# Swapping residues in a minibinder against a Legionella dehydratase

The target is the putative pterin-4-alpha-carbinolamine dehydratase of Legionella pneumophila.

Target sequence: MTSDLSSKHCESCEGIGAALNSEQIKNLLPQLNTKWEVTEDNRIIKRAFSFKNFYETMAFVNAIAWIANIENHHPDLEVGYNYCRVHFMTHALNGLTHNDFICAAKIDKLLVD

Starting binder, the first template: SSLVLKFFKMTEEELEELAKLIAKIARNLAELFGEDLDTVRYEFARRVIRSLFYVQKAAMGEYGITPKSEEEFEEIFKVFMPSFMKTVRRMEQ

Here is the predicted structure of the unmutated complex.
Amino acid sequence: MTSDLSSKHCESCEGIGAALNSEQIKNLLPQLNTKWEVTEDNRIIKRAFSFKNFYETMAFVNAIAWIANIENHHPDLEVGYNYCRVHFMTHALNGLTHNDFICAAKIDKLLVD
Amino acid sequence: SSLVLKFFKMTEEELEELAKLIAKIARNLAELFGEDLDTVRYEFARRVIRSLFYVQKAAMGEYGITPKSEEEFEEIFKVFMPSFMKTVRRMEQ
Repeated sequence: MTSDLSSKHCESCEGIGAALNSEQIKNLLPQLNTKWEVTEDNRIIKRAFSFKNFYETMAFVNAIAWIANIENHHPDLEVGYNYCRVHFMTHALNGLTHNDFICAAKIDKLLVD
Repeated sequence: SSLVLKFFKMTEEELEELAKLIAKIARNLAELFGEDLDTVRYEFARRVIRSLFYVQKAAMGEYGITPKSEEEFEEIFKVFMPSFMKTVRRMEQ
């Protein structure tokens, strides 16, 4: 049985040769929650999250930090009093890698009941 | 009212909802990384409360008790944890 993206672990950027091409992205994106979007330049995946208040927003931000620090792969975040917009990119390669999709898949698991 | 409610100026309902969210996320983090659930519950709850404590002090202005030390944080967190665990037990029923 094939493991899903969220069961994988990020690799160091030194081991990654090149950013993903459009065909690879096309195959990976459907494995994420449907609210994830790829920017037109294929460099960023992004998803916005909404909450009731700042306290819940910060709980979510701490969860992202937990994942990012374990995987050593960090998003860019926009955080307001009741929202968190998550952007993943592999800056060293100026594009997307499997690490971006692995971390997004783990974030997809944070809020499941 | 608990010290957490006073310090963060939240209602009891807001604190209960926050506790539910913390508990859900902690369970999912423990599952994602194959880690001990009790350990993740404690550490994640601690990080959330600590981040709220210092962000509120530093960035948003202060409406109430100013933290004096890490020891004061520990006392506040000790008050939070029993309420959090009540919420966890209710969710498990």

Every structure and every effect on binding described here comes from computation rather than experiment.

## N28I+L29H+L32Y

What happens when the binder's second helix takes on N28I+L29H+L32Y?

Prediction: This mutant is predicted to destabilize the complex severely, and the template stays. Binder N28 hydrogen-bonds to the target backbone at K109, L110 and V112, which isoleucine's side chain cannot do. Binder H29 keeps leucine's contact with target W66 but loses I67 and L110. Binder Y32 gains contacts, including a hydrogen bond to the target's K106 backbone. The losses probably outweigh that gain, though the swaps cannot be judged separately.

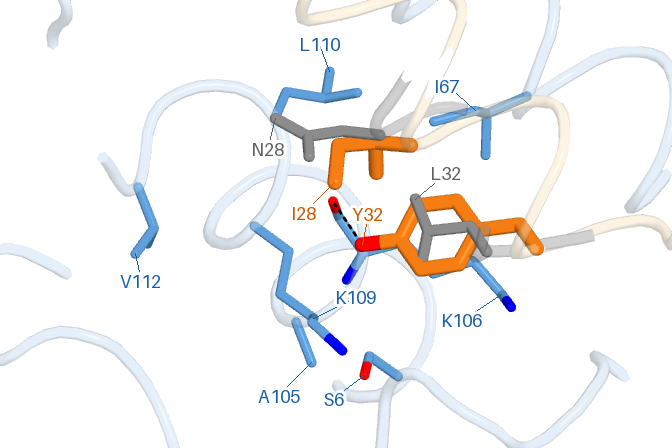
Binder swaps L32Y and N28I, with old side chains gray, new ones orange, and target residues including K106, K109, L110 and V112 blue. Only one of the repeated predictions is pictured each time, with dashes for its possible hydrogen bonds; the discussion ignores those that don't recur across predictions.

## M10F+L18R+L29I

How does the complex respond to M10F+L18R+L29I?

Prediction: The combination is computed to be unfavorable and is dropped. In a binder loop, F10 rests against target Y55 as methionine did. On helix 2, R18 keeps Y55 but loses target E56, despite their opposite charges, and I29 trades target I67 for A63. Binder F8 also loses its backbone hydrogen bond to Y55. A poorer fit at either patch could be responsible.

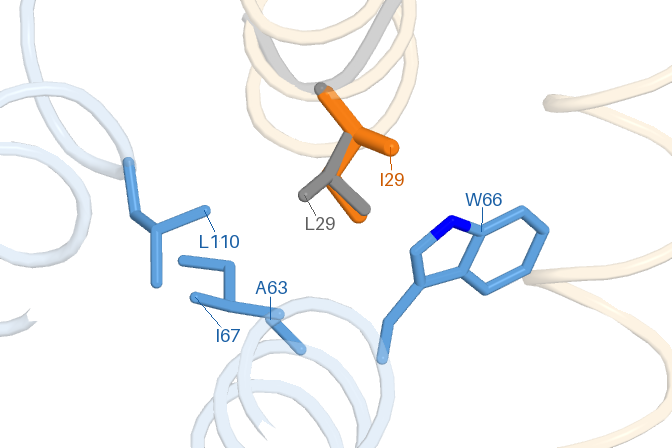
Binder swap L29I beside target A63, W66, I67 and L110.

## A23S+R89K+E92D

What follows from A23S+R89K+E92D, in binder helices 2 and 4?

Prediction: The mutant is computed to be about neutral, so the template is unchanged. None of these positions touches the target consistently, before or after, which probably explains why such mild swaps matter little.

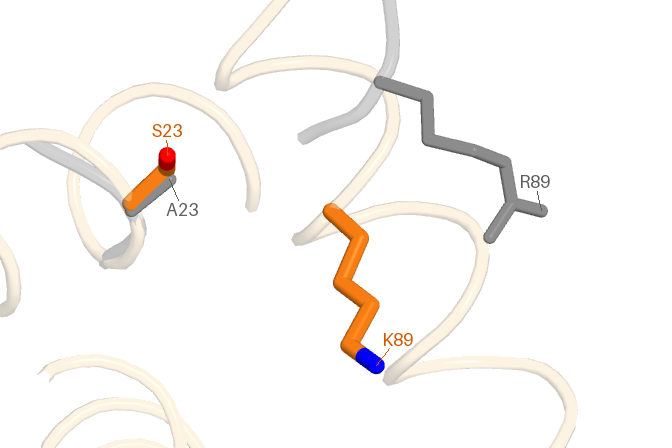
Binder swaps A23S and R89K, with no target residue near enough to draw.

## F8T+L21H+L29Y

Where does F8T+L21H+L29Y, in the binder's first two helices, leave the design?

Prediction: These swaps are predicted to destabilize the complex and are not kept. Binder T8 preserves the backbone hydrogen bond to target Y55 but lacks the ring that lay against it. Binder H21 adds contact with target F51 and a hydrogen bond to the E56 backbone. Binder Y29 retains leucine's partners, yet nearby F33 loses target W66 and K106, suggesting that the larger ring crowds its neighbor.

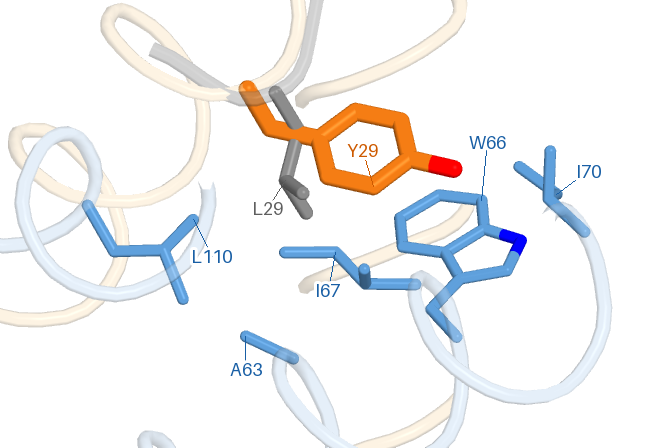
Binder swap L29Y among target A63, W66, I67, I70 and L110.

## T39E

Does T39E, which adds a negative charge to binder helix 3, make a difference?

Prediction: The swap is computed to be slightly favorable, and this mutant becomes the template. Neither threonine nor glutamate makes lasting contact with the target here. A hydrogen bond appears between binder E35 and target W66, so the benefit may be indirect.

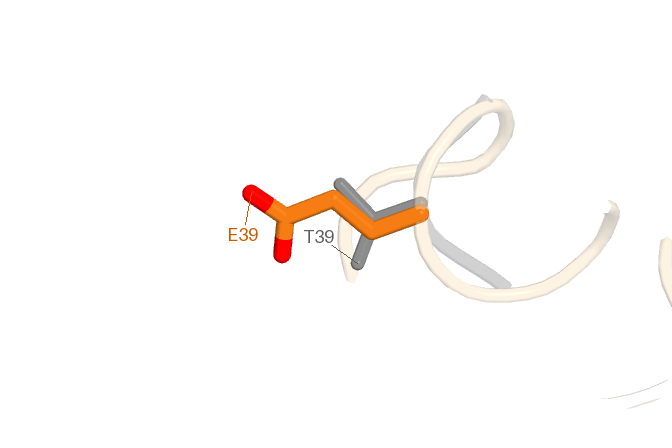
Binder swap T39E, with no target residue close enough to show.

## L21K+K24Y+V48L

What does L21K+K24Y+V48L do across binder helices 2 and 3?

Prediction: It is predicted to destabilize the complex, so the T39E template stands. Binder K21 touches target E56 without forming a salt bridge. Binder Y24 hydrogen-bonds to the target backbone from L111 to D113 but gives up lysine's salt bridge to D113, while L48 exchanges target N62 for M58. The salt bridge from binder E17 to target K52 also disappears. Extra hydrogen bonds apparently do not offset the other changes.

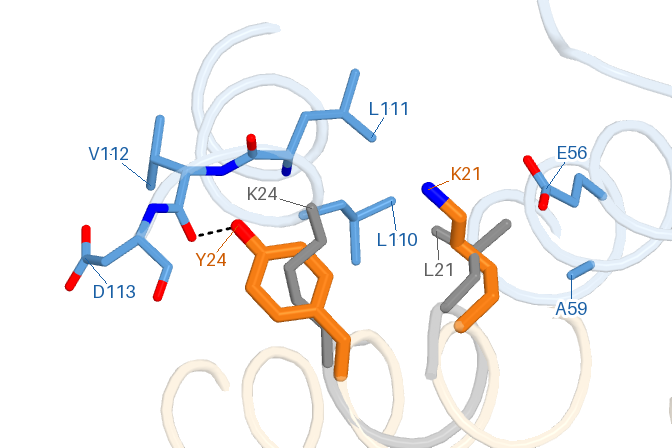
Binder swaps K24Y and L21K with target E56, A59 and L110 through D113.

## V55A

What is the effect of trimming a side chain on binder helix 3 with V55A?

Prediction: Computed stability is essentially unchanged, and the swap is not adopted here. Alanine touches target F54 just as valine does, so valine's extra methyl groups seem to contribute little.

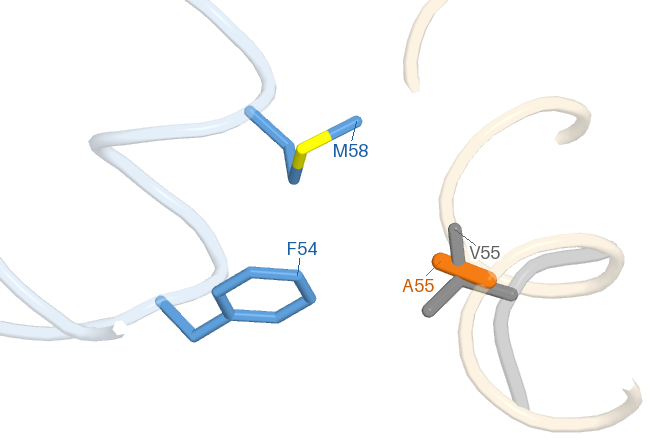
Binder swap V55A near target F54 and M58.

## K24L+F33Y+R47E

How does the binder fare with K24L+F33Y+R47E?

Prediction: This mutant is predicted to stabilize the complex and becomes the template. On helix 2, L24 keeps a nonpolar contact with target L111 while losing lysine's hydrogen bond and salt bridge. Binder Y33 reaches target H9 and hydrogen-bonds to E71, but leaves W66 and I67. On helix 3, E47 meets target N62 instead of W66. The contacts alone do not reveal which swap helps.

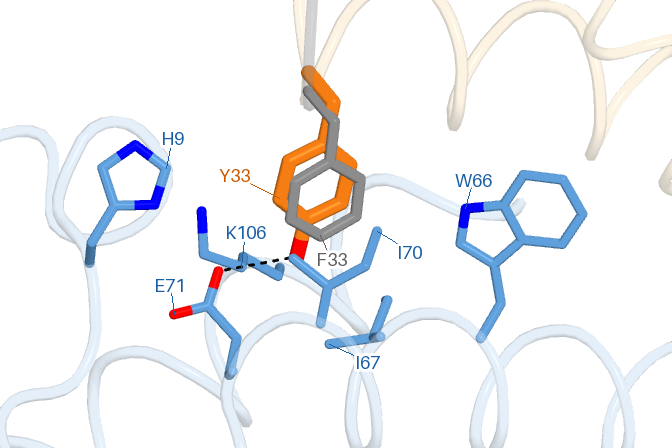
Binder swap F33Y with target H9, W66, I67, I70, E71 and K106.

## Y33F

What if Y33F alone removes that hydroxyl from the binder?

Prediction: The reversal is computed to be roughly neutral, and the template keeps Y33. Phenylalanine gives up target H9 and the hydrogen bond to E71 but regains W66 and I67. The two arrangements appear to be worth about the same, so F33Y is unlikely to explain the preceding gain.

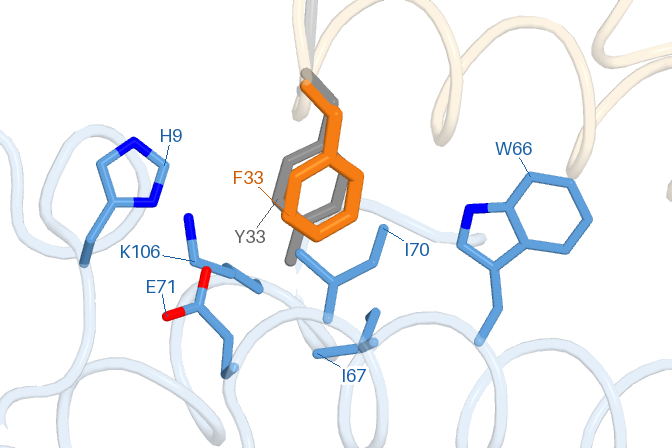
Binder swap Y33F amid target residues including H9, W66, I67 and E71.

## I22L+L24K+Y33F

And what if that reversal comes as part of I22L+L24K+Y33F, all on binder helix 2?

Prediction: Together the swaps are computed to be unfavorable, and the template holds. Binder residue 22 only grazes target A59 in either form. Binder K24 recovers its salt bridge to target D113 and its hydrogen bond to the L111 backbone. Since Y33F alone is neutral, suspicion falls on L24K, though I22L is not excluded. Lysine's polar contacts may not repay the cost of drawing its charge out of water.

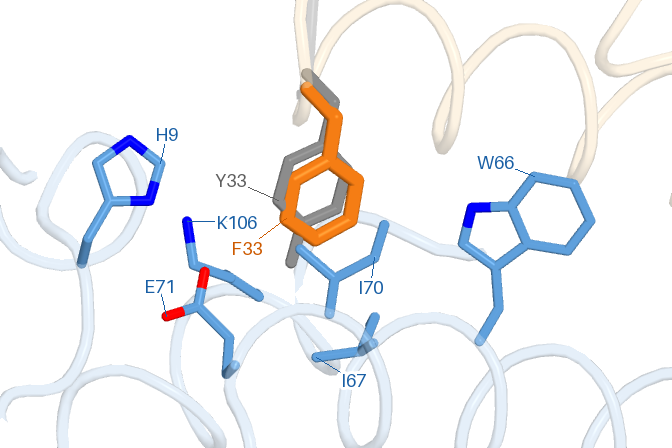
Binder swap Y33F facing target residues including W66, I70, E71 and K106.

## L18V+N28V+F44S

What comes of L18V+N28V+F44S?

Prediction: The mutant is predicted to destabilize the complex greatly and is discarded. Binder V18 still touches target Y55, but V28 loses asparagine's hydrogen bonds to the target backbone, as I28 did. On helix 3, S44 scarcely reaches target W66, whereas phenylalanine covered N62, A63 and W66. Both the missing bonds and the vacated space are plausible causes.

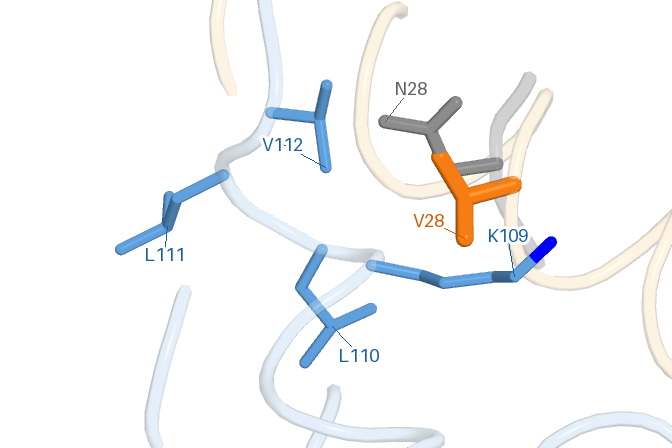
Binder swap N28V alongside target K109, L110, L111 and V112.

## K9I+L18R+S51Y

Which way, if any, does K9I+L18R+S51Y move the design?

Prediction: It is computed to be strongly unfavorable, leaving the template in place. The backbone hydrogen bond from binder loop residue 9 to target Y55 vanishes, and neighbors F8 and M10 also lose their hold on Y55, although R18 still touches it. On helix 3, Y51 leans on target M58 in place of serine's hydrogen bond to N62. Disruption around Y55 probably contributes, but no swap is isolated.

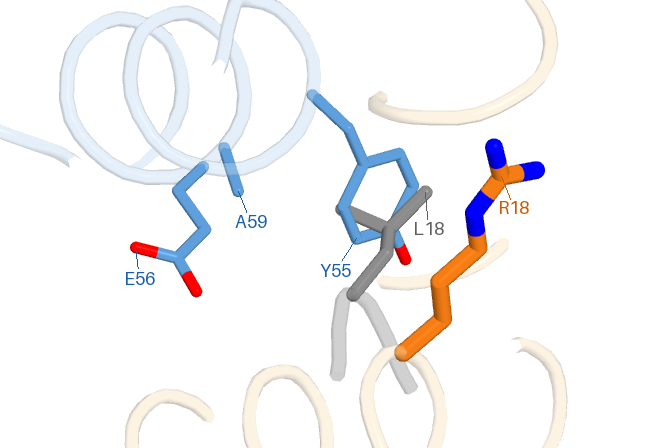
Binder swap L18R next to target Y55, E56 and A59.

## Y33F+E47R+V55A

How does Y33F+E47R+V55A compare with the template?

Prediction: This mutant is predicted to stabilize the complex slightly and becomes the template. Binder F33 and R47 both return to target W66, while residue 55 has no persistent contact as either valine or alanine. Y33F and V55A were each neutral alone, the latter on an earlier template. That hints that the gain comes from arginine lying against the tryptophan ring, although E47R is never tested alone.

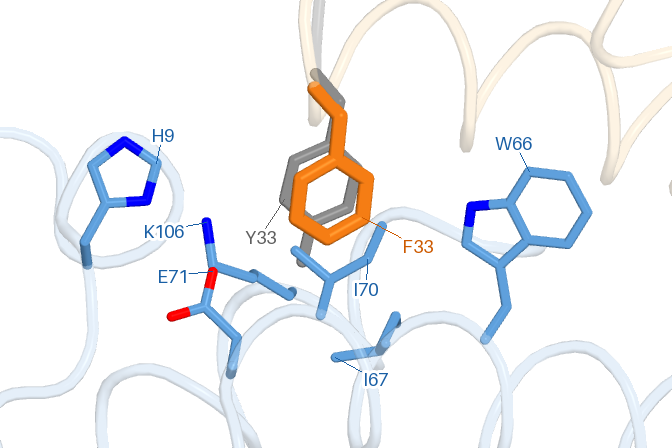
Binder swap Y33F shown with target H9, W66, I67, I70, E71 and K106.

## E17S+L18F+V48T

What results from E17S+L18F+V48T, in binder helices 2 and 3?

Prediction: Stability is computed to be about the same, and the template is retained. Binder S17 hydrogen-bonds to target K52 and E56, replacing both glutamate's salt bridge to K52 and its likely repulsion from E56. Binder F18 keeps target Y55 and adds contact with E56, including a backbone hydrogen bond, while T48 loses target N62. The gains and losses may simply cancel.

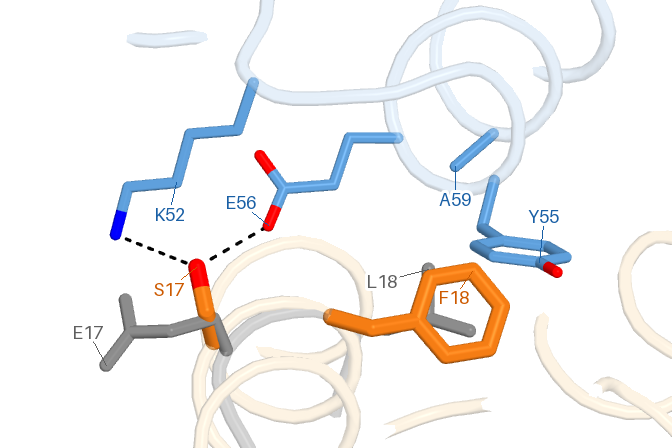
Binder swaps L18F and E17S with target K52, Y55, E56 and A59.

## K24L+T39E+V55A: the resulting design

The best design overall carries K24L+T39E+V55A and is predicted to form a far more stable complex than the starting binder. It differs from the earlier, neutral V55A mutant only by K24L, which points to that swap as the main gain.

Final sequence: SSLVLKFFKMTEEELEELAKLIALIARNLAELFGEDLDEVRYEFARRVIRSLFYAQKAAMGEYGITPKSEEEFEEIFKVFMPSFMKTVRRMEQ

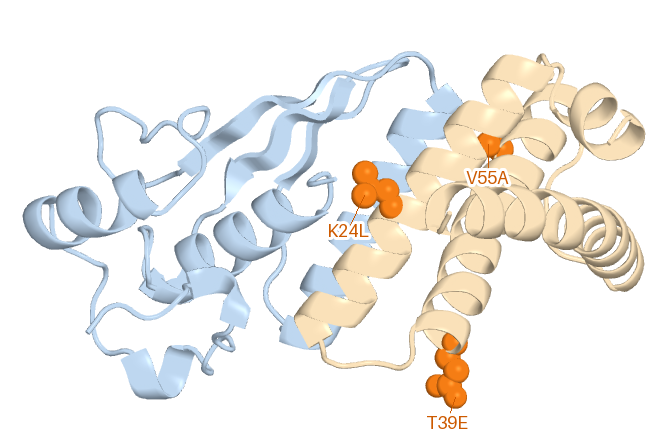
The whole final complex, with the target pale blue, the binder pale orange, and side chains that differ from the start as orange spheres.

## What this target wants from a binder

The predictions favor a largely nonpolar face over target A63, W66, I67 and L110, supplied by binder I25, L29, F33 and F44, with R47 also against W66. Position 33 accepts phenylalanine or tyrosine. Every mutant replacing L29 or F44 is computed to be unfavorable, though each carries other swaps too.

Along the target's C-terminal stretch, the predictions favor asparagine at binder position 28, whose amide bonds to the target backbone. Both mutants with a nonpolar residue there fare much worse. At binder position 24, leucine against target L111 is preferred to lysine, even at the cost of a salt bridge.

Around target Y55, they favor keeping the backbone hydrogen bonds of binder residues 8 and 9, with nonpolar side chains at 10 and 18. Arginine at 18 and a bulky replacement for binder S51, which bonds to target N62, appear only in unfavorable combinations and are best avoided. Binder position 55 can be small, and glutamate at 39 offers a slight predicted benefit from outside the interface.